Reshaping a nanobody against an EthD domain-containing protein, one mutant at a time

The target is a bacterial EthD domain-containing protein: MQSGVIVLYNQPKDTAAFEQYYAEKHVPLFASHAQEIGVTRVELVKFAATIDGQRPTLYRMADLRWESRAALERGIATPGFKAVAADLANFATGGVTVLIGGKTN

The starting binder is a nanobody: QVQLVESGGGLVQAGGSLRLSCAASGFTVSDNNMHWYRQAPGKEREWVAAIYKINDETHYADSVKGRFTISRDNAKNTVYLQMNSLKPEDTAVYYCNVFVRVTADLFELYWGQGTQVTVSS

Modelled complex:
Amino acid sequence: MQSGVIVLYNQPKDTAAFEQYYAEKHVPLFASHAQEIGVTRVELVKFAATIDGQRPTLYRMADLRWESRAALERGIATPGFKAVAADLANFATGGVTVLIGGKTN
Amino acid sequence: QVQLVESGGGLVQAGGSLRLSCAASGFTVSDNNMHWYRQAPGKEREWVAAIYKINDETHYADSVKGRFTISRDNAKNTVYLQMNSLKPEDTAVYYCNVFVRVTADLFELYWGQGTQVTVSS
């Protein structure tokens, strides 16, 4: 059964600084550990607006997928995942929520 | 389109050598960390070796250190696994893989189809 981690970023204090660090540091750091972590697919999303056209409280999301819950459990316990999680403090100035989920169908 | 094609497997006596190749297309090998894995019958896939983008830094599983060497030829966009002093326990299908950015917002892990290595006693 496919399982995943959803990372939800709140609006940062400085979006330009967030985007620069994210692209130049955080994403490359994650990619360098991807095989250790065992993630099979990552999709990145930047939110534009709420459905009624207002500024959303969430800024970005990352959708990380594993082939199974067992693989996810091993992956989040790795030193690589812990290093990536620790890096969030360097750029996620509006805060971040990290959730485990899976497909229900 | 990202593709990895392994070759060079075969039947070899214990103590012998083989060189595996992983020919890559759809991405540049030197821009990515490349890995070898293997899977023996009835077992889970296990990590064997990696060559990292930065400074061609190499890493090996304890079970293969000193016997296996990972390398790459950037002009041929190909990764190699030189396997020396082979043991029956090295019998497995060998896969290369890469975690690559396929679009601005999407990353995927790709595997080759694998090449069989059989080490007889």

Residues are numbered sequentially along each chain. All structures here are modelled, and every reported effect on binding is a computer's estimate rather than a laboratory measurement.

1. The first mutant puts arginine in place of Tyr52, in the nanobody's second binding loop (CDR2). Tyr52 only grazes the target's Ser32. The mutant is a better predicted binder and becomes the incumbent. Arg52 makes no steady contact of its own, and a salt bridge between the binder's Glu44, in the framework, and the target's Arg74 disappears. The contacts therefore don't explain the gain.

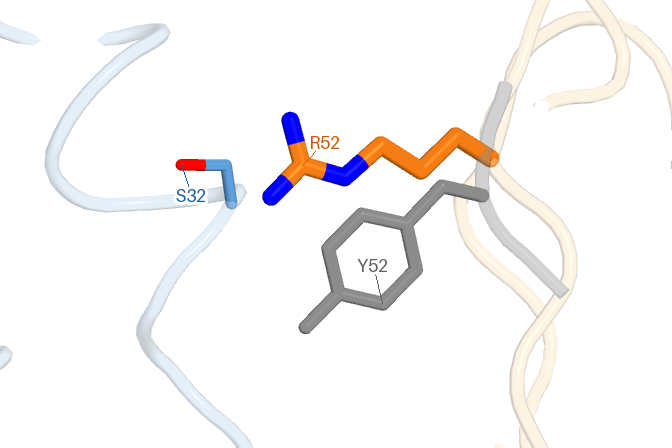
Arginine in place of Tyr52, with the old side chain in gray, the new one in orange and the target's Ser32 in blue. Each close-up shows one of several predicted models, with close polar atoms joined by dashes; the text goes by what most predictions agree on, which may be fewer bonds.

2. Three changes arrive together in CDR3, the third binding loop: arginine in place of Val98, glutamine in place of Arg101 and isoleucine in place of Leu109. Val98 brushes the target's Gln35, and Arg101 brushes Val27 and Leu44. Leu109 does more, packing against the target's Thr40 and pairing with it backbone to backbone. This mutant is a far poorer predicted binder, so the incumbent stays. The model finds no dependable placement for it, leaving no new contacts to read. Arg98 brings charge and bulk where a small greasy side chain sat, which may contribute, but the three changes can't be separated.

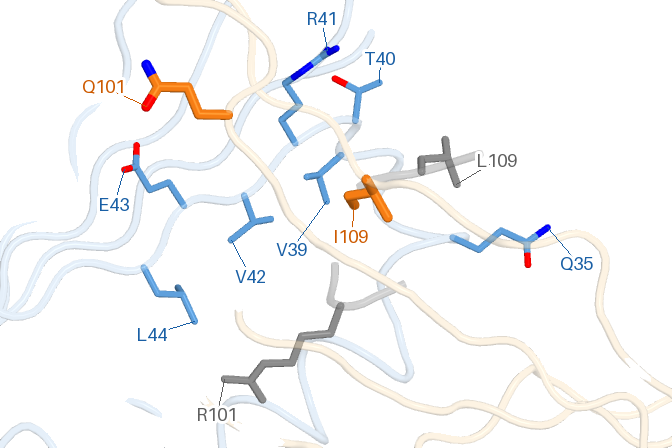
Isoleucine in place of Leu109 and glutamine in place of Arg101, near the target's Thr40, Val42 and Leu44.

3. The next mutant carries four CDR3 changes: tryptophan in place of Asn97, asparagine in place of Arg101, glutamic acid in place of Asp105 and glutamine in place of Leu106. Asn97 hydrogen-bonds to the target's Gln35, while Arg101 makes only glancing contacts. Asp105 packs on the target's Leu44 and shares a backbone hydrogen bond with it, and Leu106 lies against Arg41 and Glu43. The modelled interaction gets much weaker, and the incumbent is kept. Again the complex has no trustworthy arrangement. Tryptophan is far bulkier than asparagine and might crowd the area around Gln35, though no single change can be blamed.

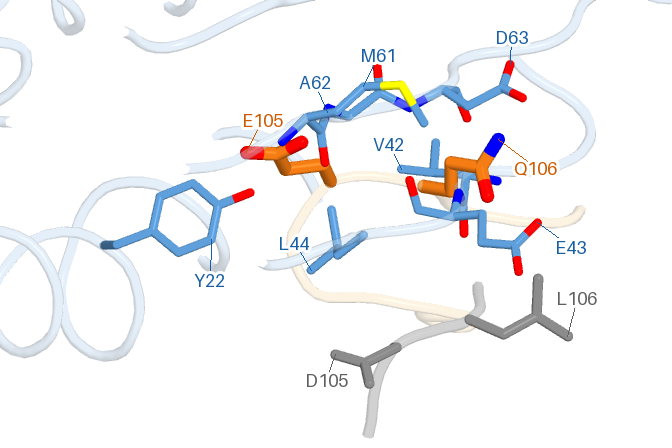
Glutamic acid in place of Asp105 and glutamine in place of Leu106, laid onto the earlier pose near the target's Val42, Glu43 and Leu44.

4. Here phenylalanine stands in place of Asn97, isoleucine in place of Val98, leucine in place of Phe99 and leucine in place of Phe107. Asn97 and Val98 both meet the target's Gln35. Phe99 sits on a greasy patch of the target formed by Phe30, Ala31, Ala34, Val39 and Val42. Phe107 packs on Val27, Val42 and Leu44 and pairs with Val42 through its backbone. The result is a far poorer predicted binder, and the incumbent holds. The model can't settle on a pose. Leu99 gives up an aromatic ring on the greasy patch, which may be part of the problem, but the four changes are tangled together.

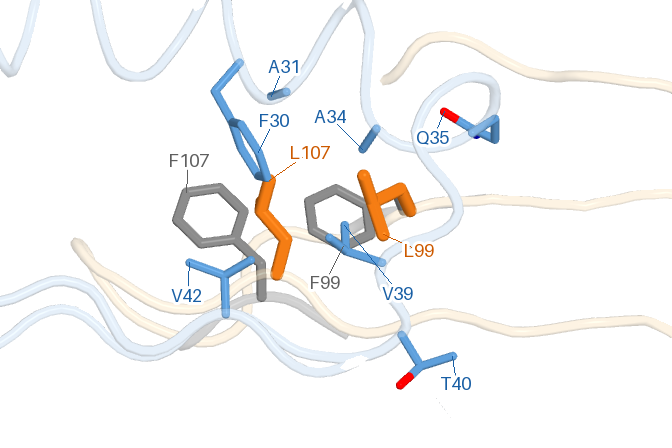
Leucine in place of Phe99 and of Phe107, laid onto the earlier pose near the target's Phe30, Ala31, Val39 and Val42.

5. This mutant combines threonine in place of Asn33, in the first binding loop (CDR1), with leucine in place of Phe107 and aspartic acid in place of Glu108. Asn33 lightly touches the target's Ala31, Ser32 and Gln35; Phe107 has the packing and backbone pairing just described; Glu108 forms a salt bridge with the target's Arg41. Predicted binding drops sharply, and the incumbent remains. No reliable contacts emerge. Aspartic acid keeps the negative charge but is shorter, so it may reach Arg41 less well; the other two changes could matter as much.

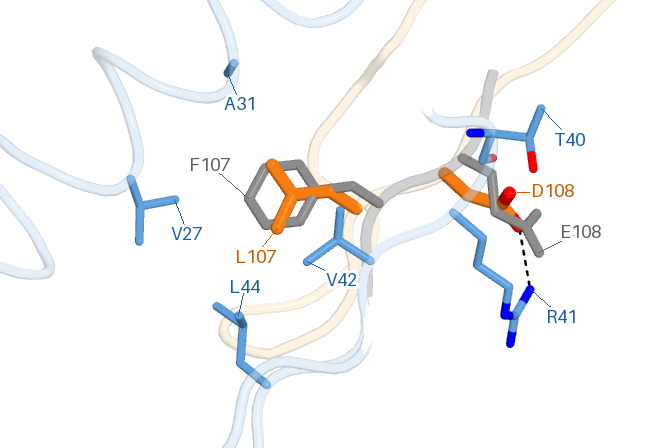
Leucine in place of Phe107 and aspartic acid in place of Glu108, near the target's Val27, Arg41, Val42 and Leu44.

6. A single change follows: threonine in place of Leu109, the residue that packs on and pairs with the target's Thr40. The modelled interaction is about as strong as before, and the incumbent is retained. Thr109 keeps both contacts with Thr40 and adds a side-chain hydrogen bond to the backbone of the target's Val39. Elsewhere, the binder's Tyr37 gains a hydrogen bond to Gln35 and Glu108 now packs on Arg41, but Phe107 no longer packs on Leu44. Gains and losses may roughly cancel.

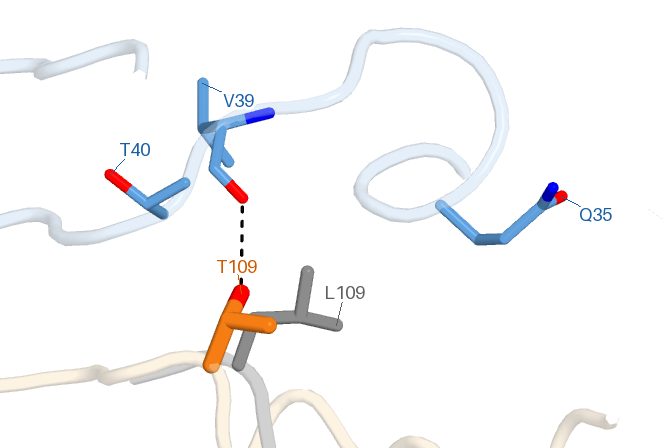
Threonine in place of Leu109, near the target's Val39 and Thr40.

7. Threonine in place of Leu109 returns, now joined by threonine in place of Asn97 and methionine in place of Phe107. The old residues hydrogen-bond to Gln35 (Asn97), pack on Val27, Val42 and Leu44 (Phe107) and hold Thr40 (Leu109). This mutant is a better predicted binder and becomes the new incumbent. Thr97 packs on Gln35 instead of hydrogen-bonding to it, Met107 keeps all of phenylalanine's contacts, and Thr109 again reaches Val39 as well as Thr40. Tyr37 also packs on Gln35, and Glu108 on Arg41. Since the change at 109 did little alone, the gain probably comes from the other two or from the combination.

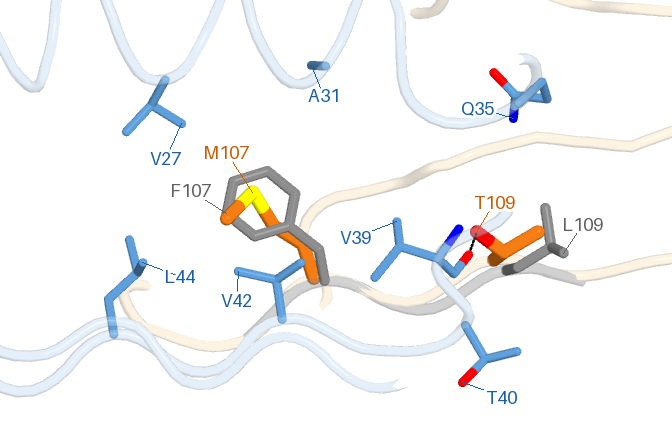
Methionine in place of Phe107 and threonine in place of Leu109, near the target's Val27, Val39, Thr40, Val42 and Leu44.

8. Four changes now come at once: lysine in place of Arg52 and isoleucine in place of Thr58, both in CDR2, plus tyrosine in place of Phe99 and leucine in place of Val102 in CDR3. Arg52 merely skims the target's Ser32, Thr58 and Val102 have no steady contact, and Phe99 covers the greasy patch. The modelled interaction gets stronger, and this mutant takes over as the incumbent. Tyr99 keeps every contact of Phe99, Lys52 still skims Ser32, and Ile58 and Leu102 remain without steady contacts. Met107 even stops packing on Val27. The contacts don't show where the improvement comes from.

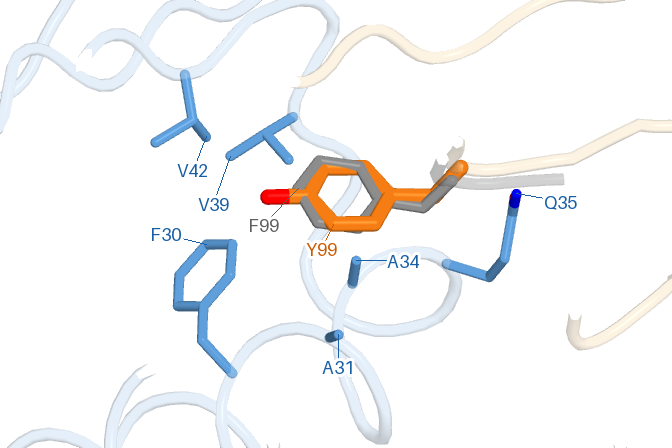
Tyrosine in place of Phe99, near the target's Phe30, Ala31, Ala34, Val39 and Val42.

9. Lysine goes in place of Tyr99, alone on the patch of Phe30, Ala31, Ala34, Val39 and Val42. It is a far poorer predicted binder, and the incumbent stands. The model no longer places the complex with any assurance. A likely reason is that lysine brings a positive charge to a greasy surface that offers it no partner.

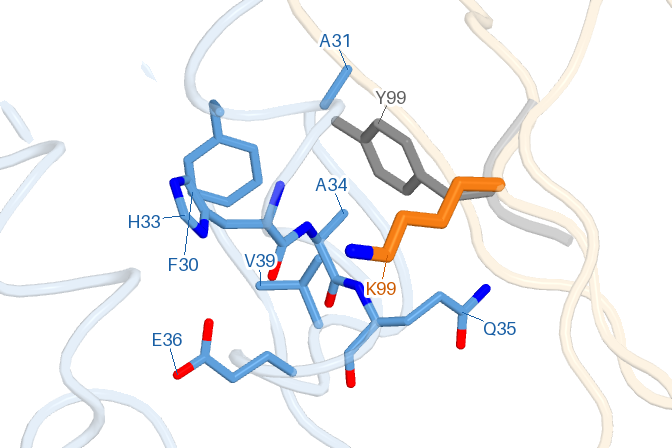
Lysine in place of Tyr99, laid onto the earlier pose near the target's Phe30, Ala31, Ala34 and Val39.

10. This mutant has leucine in place of Asn33, phenylalanine in place of Leu106, leucine in place of Met107 and leucine in place of Glu108. Asn33 lightly touches Ala31 and Ser32, and Leu106 packs on Arg41. Met107 packs on Val42 and Leu44 and pairs with Val42's backbone, while Glu108 both packs on and forms a salt bridge with Arg41. Predicted binding falls a long way, leaving the incumbent in place. No firm contacts can be read. Leu108 has no charge with which to answer Arg41, a plausible contributor among four.

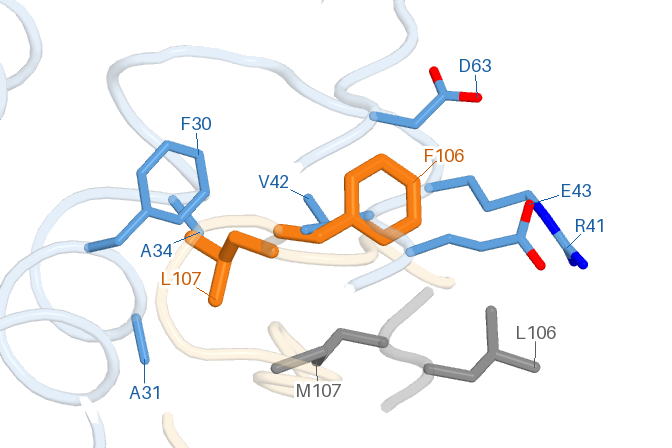
Phenylalanine in place of Leu106 and leucine in place of Met107, laid onto the earlier pose near the target's Arg41, Val42 and Glu43.

11. Tryptophan takes the place of Tyr99, on the same greasy patch. The mutant is a far poorer predicted binder, and the incumbent is unchanged. Oddly, Trp99 touches all five of tyrosine's partners; the only listed loss is Thr97's packing on Gln35. The larger ring system may crowd its surroundings, but the contacts hardly account for so big a drop.

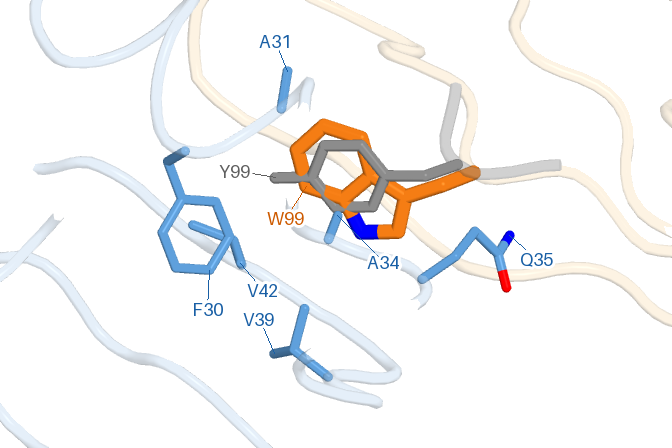
Tryptophan in place of Tyr99, near the target's Phe30, Ala31, Ala34, Val39 and Val42.

12. Asparagine, the starting residue, goes back in place of Thr97, which packs on Gln35. The modelled interaction gets weaker, so the incumbent keeps threonine. Asn97 finds no steady contact this time, although Tyr37 gains a hydrogen bond to Gln35. The lost packing may outweigh that gain.

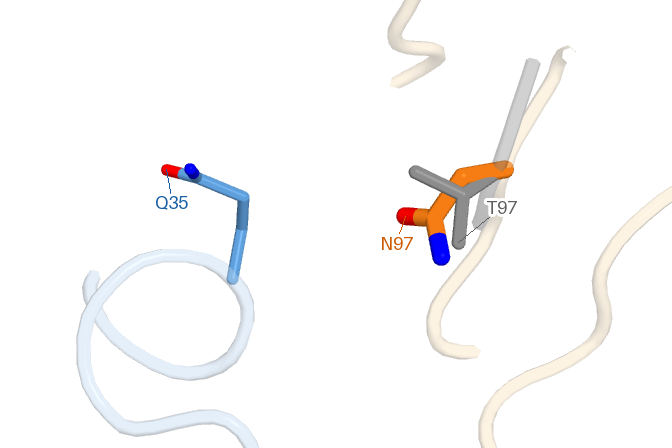
Asparagine in place of Thr97, near the target's Gln35.

13. Methionine replaces Tyr99 on the greasy patch. This is a poorer predicted binder, and the incumbent stays. Met99 still packs on Phe30, Ala31 and Ala34 but loses Val39 and Val42, while Met107 regains Val27. Methionine is greasy but lacks an aromatic ring, which may be why it covers less of the patch.

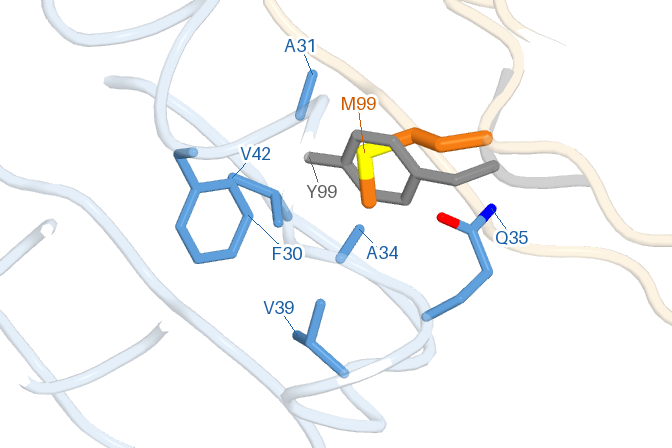
Methionine in place of Tyr99, near the target's Phe30, Ala31, Ala34, Val39 and Val42.

14. Leucine goes in place of Asp105, which packs on the target's Leu44 and pairs with it through the backbone. Predicted binding is weaker, and the incumbent is kept. The backbone bond survives, but the packing on Leu44 is gone. That loss fits the result, though why a greasier side chain should pack less well here is unclear.

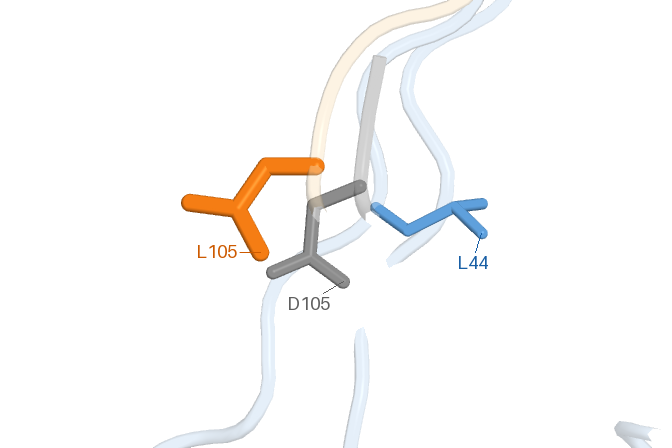
Leucine in place of Asp105, near the target's Leu44.

15. Isoleucine in place of Asp105, proline in place of Met107 and leucine in place of Thr109 come together. These three positions pair by backbone with the target's Leu44, Val42 and Thr40, and Thr109 also hydrogen-bonds to Val39's backbone. The mutant is a far poorer predicted binder, and the incumbent remains. Its pose is too uncertain to interpret. Proline is unusually rigid and may disrupt the pairing, but nothing isolates its effect.

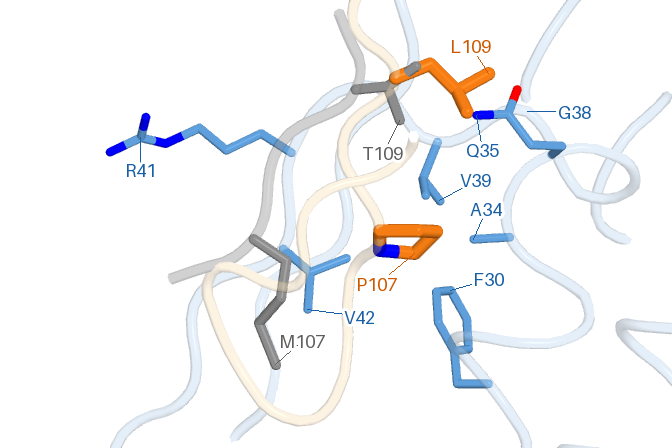
Proline in place of Met107 and leucine in place of Thr109, laid onto the earlier pose near the target's Val39, Arg41 and Val42.

16. Glutamine stands in place of Val98, arginine in place of Leu106 and arginine in place of Glu108. Val98 brushes Gln35, Leu106 packs on Arg41, and Glu108 packs on Arg41 and forms its salt bridge. The modelled interaction becomes far weaker, and the incumbent is not displaced. No dependable contacts remain. Two new positive charges near the target's positive Arg41 probably repel it, though the change at 98 may also play a part.

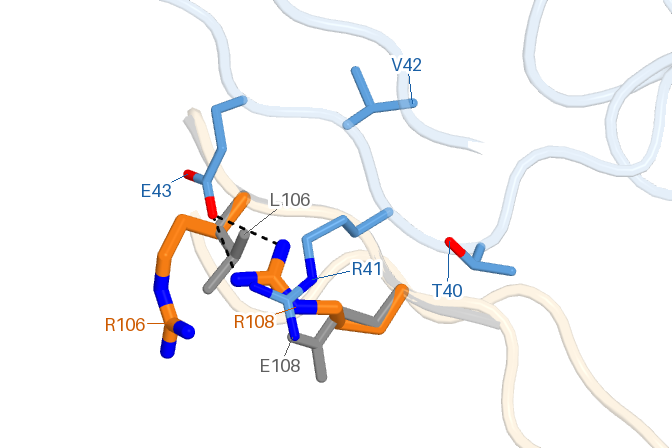
Arginine in place of Glu108 and of Leu106, near the target's Arg41, Val42 and Glu43.

The best design overall is the eighth mutant, a far better predicted binder than the starting nanobody: QVQLVESGGGLVQAGGSLRLSCAASGFTVSDNNMHWYRQAPGKEREWVAAIKKINDEIHYADSVKGRFTISRDNAKNTVYLQMNSLKPEDTAVYYCTVYVRLTADLMETYWGQGTQVTVSS

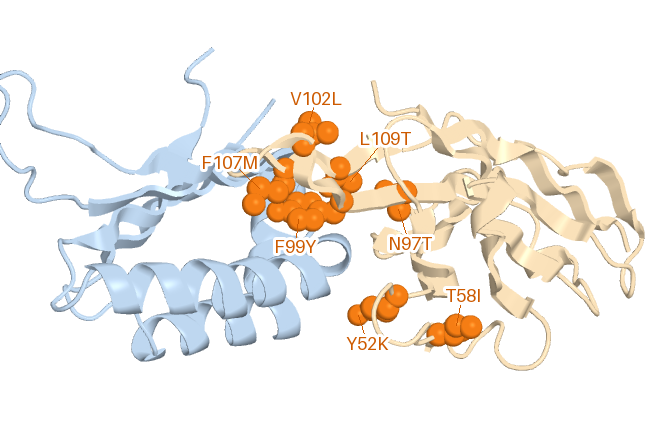
The whole final complex, with the target in pale blue, the binder in pale orange and the side chains that differ from the start as orange spheres.

What this target wants from a binder, as far as the predictions go, is a CDR3 that combines one well-sized aromatic residue with a run of backbone pairing. Position 99 matters most clearly. It faces the greasy patch of Phe30, Ala31, Ala34, Val39 and Val42, and the predictions favor phenylalanine or tyrosine there over methionine, lysine or the larger tryptophan.

Positions 105, 107 and 109 pair with the target's Leu44, Val42 and Thr40. Aspartic acid is favored over leucine at 105. Methionine at 107 belongs to a winning combination, whereas leucine and proline appear there only in failed ones. At 109, threonine does about as well as leucine when tested alone. At 97, the small threonine is favored over asparagine beside Gln35; bulky aromatics there appear only in failed groups.

Near the target's Arg41, the safest course is to keep leucine at 106 and glutamic acid at 108. Replacements at both positions fail every time, but always in company, so the warning against positive charge there is sensible rather than proven. Val98 deserves the same caution. His35 and Tyr37, which both meet Gln35, were never changed. In CDR2, arginine at 52 is favored over tyrosine for reasons the contacts don't reveal, and the lost salt bridge from Glu44 to Arg74 appears dispensable.